Designing a minibinder against a MoaD/ThiS family protein from Deltaproteobacteria bacterium

Target sequence: MWRSSWPTMTRSRKVKVKIKFFAGLRKFSPDGDGFGELSIEDDSTVADILKALKVPPEKPSIILINGVHGDRDSSINDGDTISVFPPVAGG

Starting binder, 89 residues: QNHSGYYKATLERGKSFALLIEVVTKSRQKVKNAARRLVAGSDLESELNIVLAGTDTVFIDVPVKKGFEKLKALERKLLRAIKIILAQQ

Folding the sequences together gives this model.
């Protein structure tokens, strides 16, 4: 009698992303100097990343994922670069 | 008449200083080149971050820990160059 069974494994479903904060948001990066990397659950959104980094929700204005405009609800993939900008004061 | 583009700029003051410029333009490469030329050979060259967003937007970010007057001078030169580029498109 043949059984195909694997022990149930708790799979770490982490993805690694590059985080880039600009201007006055630089202090919220993982290493505090503007850029860094973060491991987070693979079902995370940008909002989850911002919460994990303790970014006040009103400060981000523009979010890019790999150079493409996204928003707080955008999903992330392993290796993504997330760029976050504050509002830019305009005339 | 065609869309002429626009820019917005923030010069932040605090424990550290940051210049952030958002430019919406058909001529992003011209803006990028102007920014690179303005900092070339200076201690600001390694501080310049240029980020292309979508098809029509470029961000120029210059964080500095000291030298606010140098950053103000760069802002003036950058905004002058950007105005010229936008007027030409």

All structures and binding effects described here are computed predictions, and none has been measured.

1. T10S changes a residue in the binder's first strand that hydrogen bonds to the backbone of target A89. The swap likely leaves complex formation about unaffected. Serine keeps that bond, so threonine's methyl group seems dispensable, although neighboring binder A9 loses its own backbone bond to A89. The starting design remains the template, the best design so far and the one each step builds on.

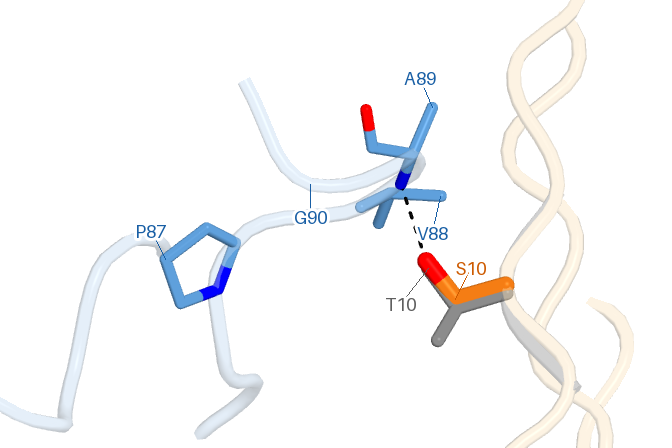
T10S near target P87, V88, A89 and G90, with the old side chain gray, the new one orange and target residues blue. Only one of the repeated predictions is pictured each time, with dashes for its possible hydrogen bonds; a bond that most other predictions lack is treated as absent in the text.

2. A18M+L20V changes two residues in the binder's second strand. A18 rests on target A23, while L20 lies against target A23, F85, P86 and V88. The pair is worth a look, because it sharply impairs predicted binding. No reliable bound arrangement emerges. Methionine may crowd A23, or valine may be too short to fill leucine's place, but this step cannot separate the two.

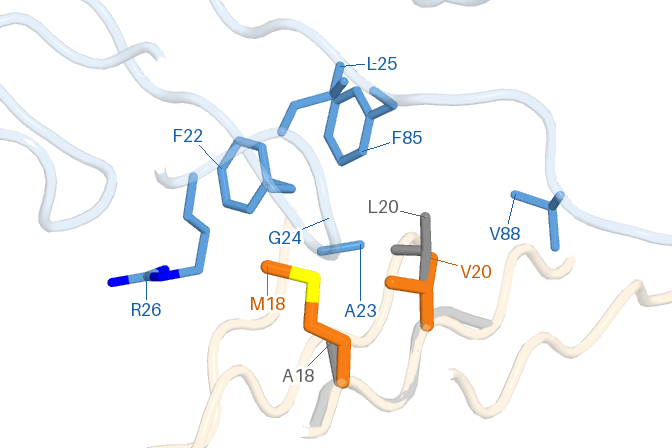
A18M+L20V overlaid on the template's pose, with target F22 through R26, F85 and V88.

3. V51T alters a third-strand residue that sits against target F22 and F85. Modeling suggests that, upon this swap, the binder loses much of its affinity, and its placement becomes uncertain. Threonine is nearly the same shape as valine, so the likely trouble is a hydroxyl group pressed against two aromatic rings without a good hydrogen-bonding partner.

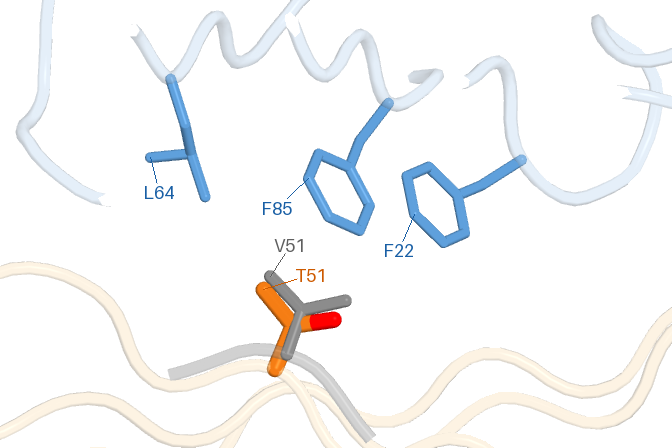
V51T beside target F22, L64 and F85.

4. L20F changes only the binder leucine that touches target A23, F85, P86 and V88. It likely disfavors complex formation strongly. Phenylalanine reaches the same residues, so the contacts alone don't explain the drop. A rigid, flat ring may simply fit this space less well than leucine does.

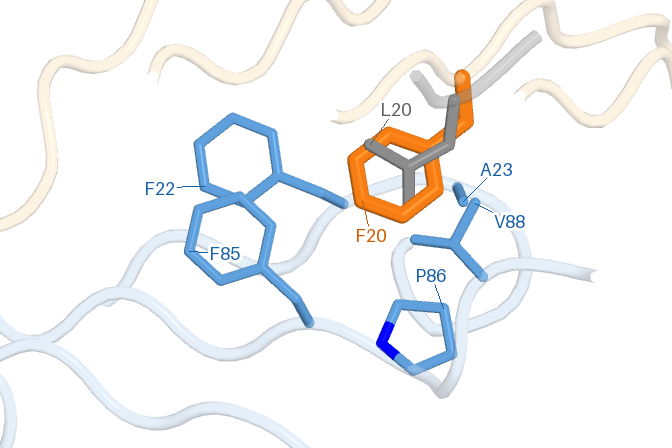
L20F among target F22, A23, F85, P86 and V88.

5. A9I+A53N replaces two binder alanines. A9, in the first strand, makes a backbone hydrogen bond with target A89, and A53, in the third, touches target L64. The combination deserves a look, because it greatly weakens modeled binding. The binder no longer docks convincingly. A larger, polar asparagine could sit badly against L64, though the bulky isoleucine could also be responsible.

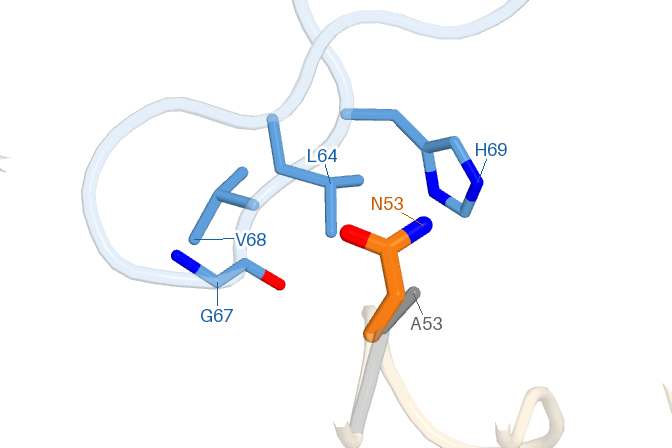
A53N overlaid on the template's pose, near target L64, G67, V68 and H69.

6. F59L shrinks a fourth-strand side chain that lies on target I62 and F85. In the model, the binder retains roughly the same affinity. Leucine keeps both contacts, suggesting that this spot needs a hydrophobic group but not necessarily a ring. The bond between binder A9 and target A89 drops out again, at little apparent cost. The template keeps F59.

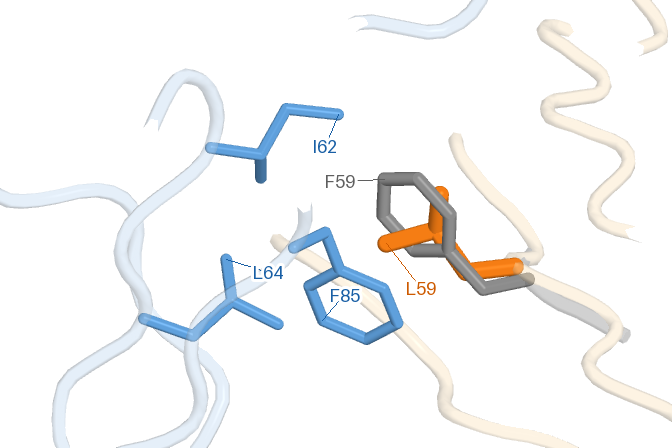
F59L with target I62, L64 and F85.

7. A53D+T57A changes the binder alanine touching target L64, along with a fourth-strand threonine that has no consistent target contact. The pair likely disfavors complex formation by a wide margin, and no dependable pose is found. A charge beside L64 is a plausible cause, which would fit step 5, where position 53 also becomes larger and polar. Neither step tests that position alone, however.

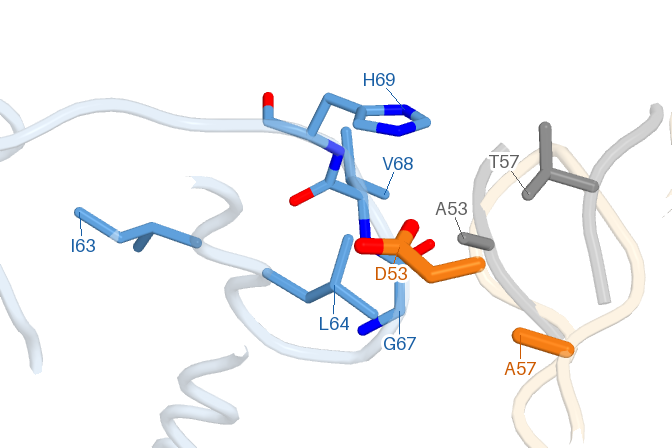
A53D+T57A overlaid on the template's pose, with target I63, L64, G67, V68 and H69.

8. N49M+L52I alters two marginal contacts in the binder's third strand. N49 grazes target F22 and F35, and L52 grazes target L64 and G67. This pair merits a look, because it impairs predicted binding, though less severely than the earlier losses. M49 now settles against F22, while I52 only brushes G67. Gaining a hydrophobic contact evidently does not guarantee an improvement, and it is unclear which swap carries the cost.

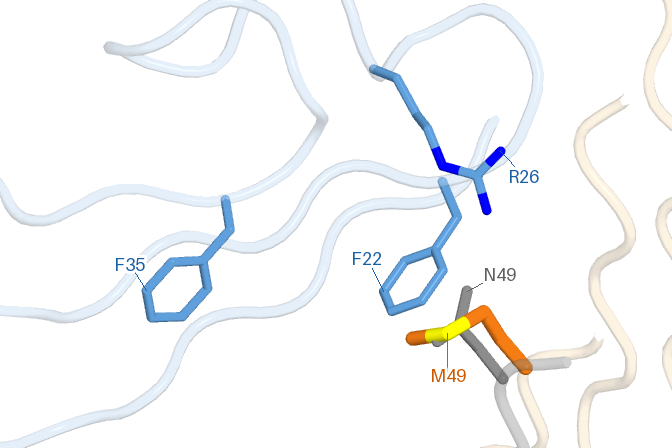
N49M near target F22, R26 and F35.

9. E12A removes a first-strand glutamate that hydrogen bonds to the backbone of target G24. Modeling suggests that the binder loses a great deal of affinity. Alanine makes no lasting contact, and the bond from binder T10 to target A89 disappears too. The carboxylate probably anchors this strand to the target loop, a job a methyl group cannot do.

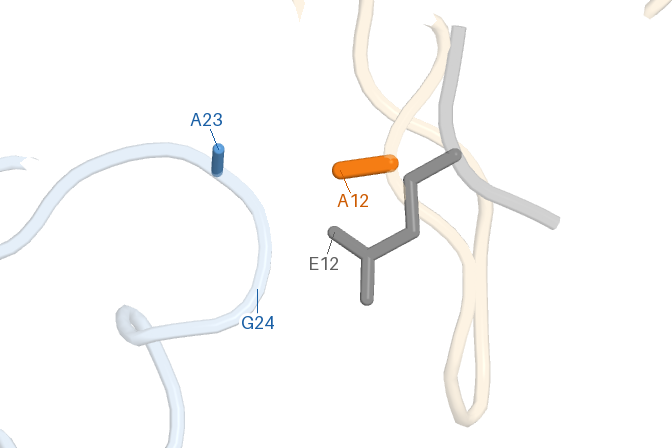
E12A next to target A23 and G24.

10. D61E lengthens an acidic residue in the binder's fourth strand. D61 lies against target F22, hydrogen bonds to the backbone of target A23 and forms a salt bridge with target R26. The swap likely favors complex formation. Glutamate keeps these same interactions, so the gain may come from its extra methylene letting the carboxylate meet its partners more comfortably. D61E is carried into the template.

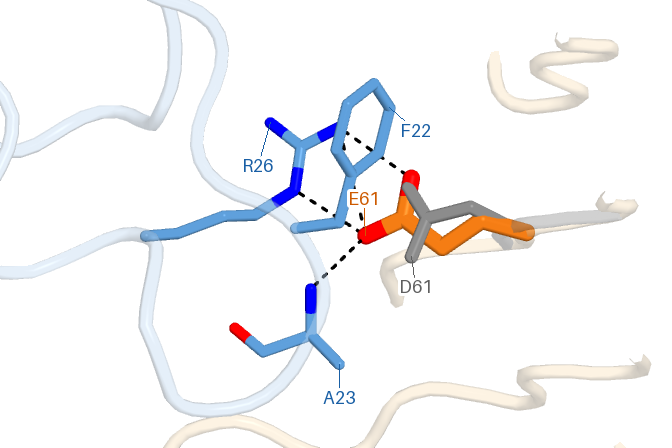
D61E with target F22, A23 and R26.

11. E22L replaces a second-strand glutamate that leans on target V88. It is worth a look, because it badly impairs predicted binding. Leucine might seem a natural partner for valine, yet the binder finds no trustworthy placement. The old contact doesn't explain this, though glutamate's charge or flexibility may matter for the local structure.

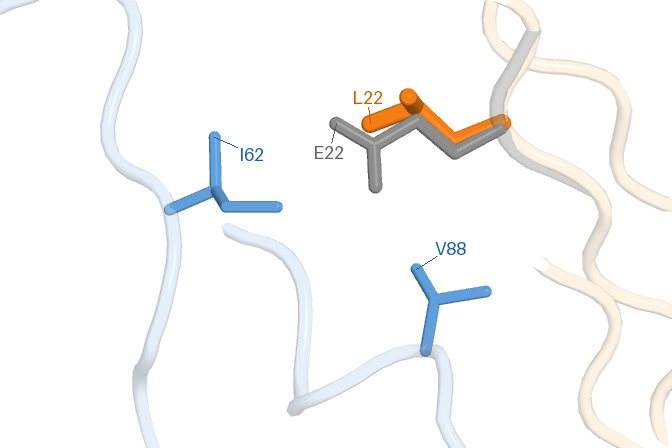
E22L overlaid on the template's pose, near target I62 and V88.

12. E22I+E61D changes the same binder neighbor of target V88 and shortens the glutamate that engages target F22, A23 and R26. Modeling suggests that the binder gives up much of its affinity, with no well-defined complex. Aspartate at 61 supports a bound pose in the starting design, so E22I is the likelier cause. Together with step 11, this argues against branched hydrophobic residues at binder position 22.

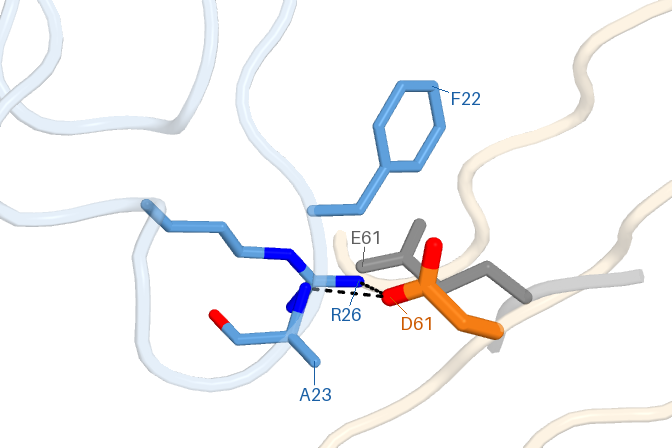
E61D beside target F22, A23 and R26.

13. L52F+P63V changes the binder leucine that skims target L64 and G67, plus a fourth-strand proline resting on target R26. The pair likely favors complex formation. F52 still only skims the same residues and V63 still rests on R26, so no new contact accounts for the gain. Valine generally suits a strand better than proline and may steady the sheet, but neither swap can be credited alone. Both join E61 in the template.

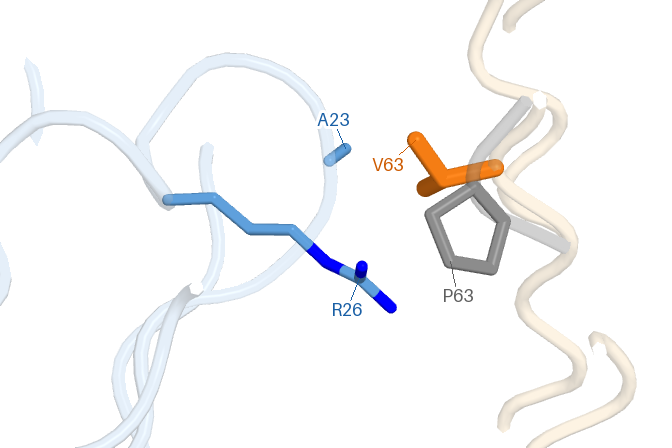
P63V near target A23 and R26.

14. E75R reverses a charge in the binder's second helix, at a position with no regular target contact. It merits a look, because it doesn't appreciably move predicted binding. Arginine also stays clear of the target, which presumably explains the indifference. The template keeps E75.

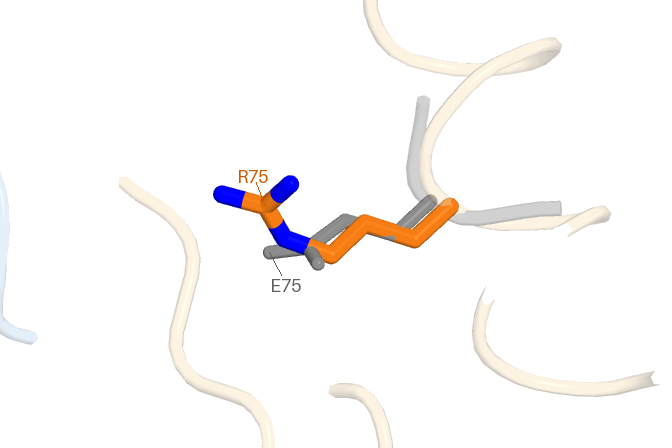
E75R, with no target residue close enough to draw.

15. K72A trims a lysine in the same binder helix, also without a stable target contact. According to the model, the binder retains about the same affinity. Alanine makes no contact either, so this position appears to lie outside the interface. The template is unchanged.

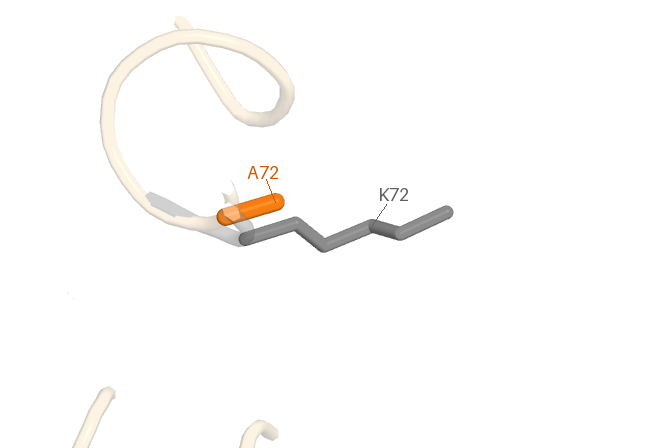
K72A, with no target residue near enough to show.

16. T10N revisits the binder threonine that hydrogen bonds to the backbone of target A89. It likely leaves complex formation essentially unaffected. Asparagine loses the bond and only brushes target V88 and A89. That bond therefore seems to contribute little, which suggests the drop in step 9 owes more to losing E12 itself. The template keeps T10.

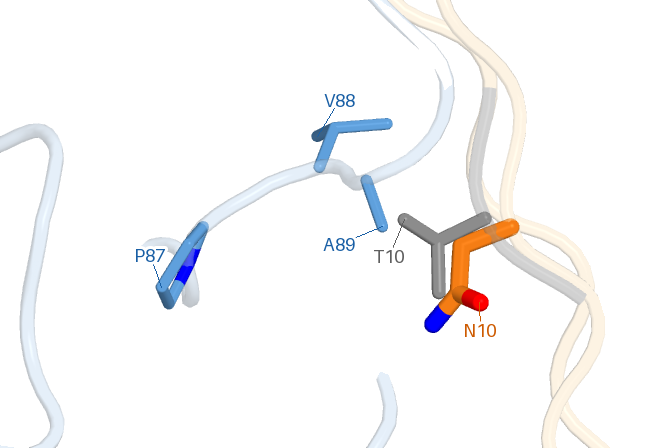
T10N near target P87, V88 and A89.

The best design overall is the template from step 13, carrying L52F+D61E+P63V. It has a confidently modeled interface and is predicted to bind better than the starting design.

Final binder: QNHSGYYKATLERGKSFALLIEVVTKSRQKVKNAARRLVAGSDLESELNIVFAGTDTVFIEVVVKKGFEKLKALERKLLRAIKIILAQQ

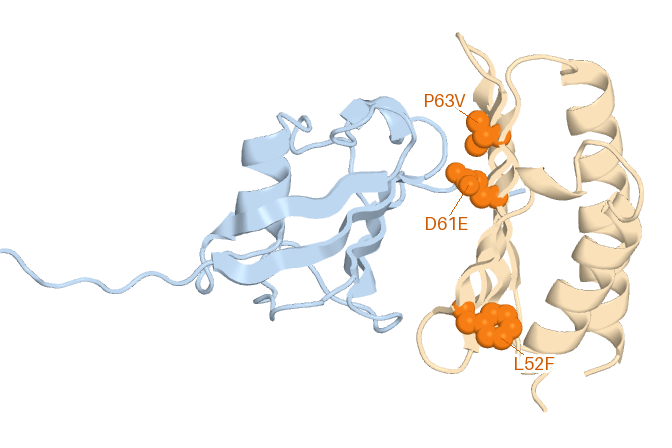
The whole final complex, with the target pale blue, the binder pale orange and side chains that differ from the start as orange spheres.

For this target, the predictions favor a binder sheet that covers the hydrophobic surface around target F22, I62, L64, F85 and V88 with closely fitted side chains. Binder position 20 does best with leucine and position 51 with valine, while position 59 accepts phenylalanine or leucine. Alanine is the safest choice at binder 9, 18 and 53, although the evidence there comes only from paired swaps.

Around that patch, the predictions favor acidic anchors: binder E12 for the backbone of target G24, and glutamate over aspartate at binder 61 for target A23 and R26. Binder E22 is best kept beside target V88, and F52 and V63 are favored as a pair. Binder positions 10, 72 and 75 tolerate the swaps tried.

The changes to avoid, going by the models, are a ring at binder 20, a hydroxyl at 51, leucine or isoleucine at 22, loss of the carboxylate at 12 and, more tentatively, larger polar residues at 53.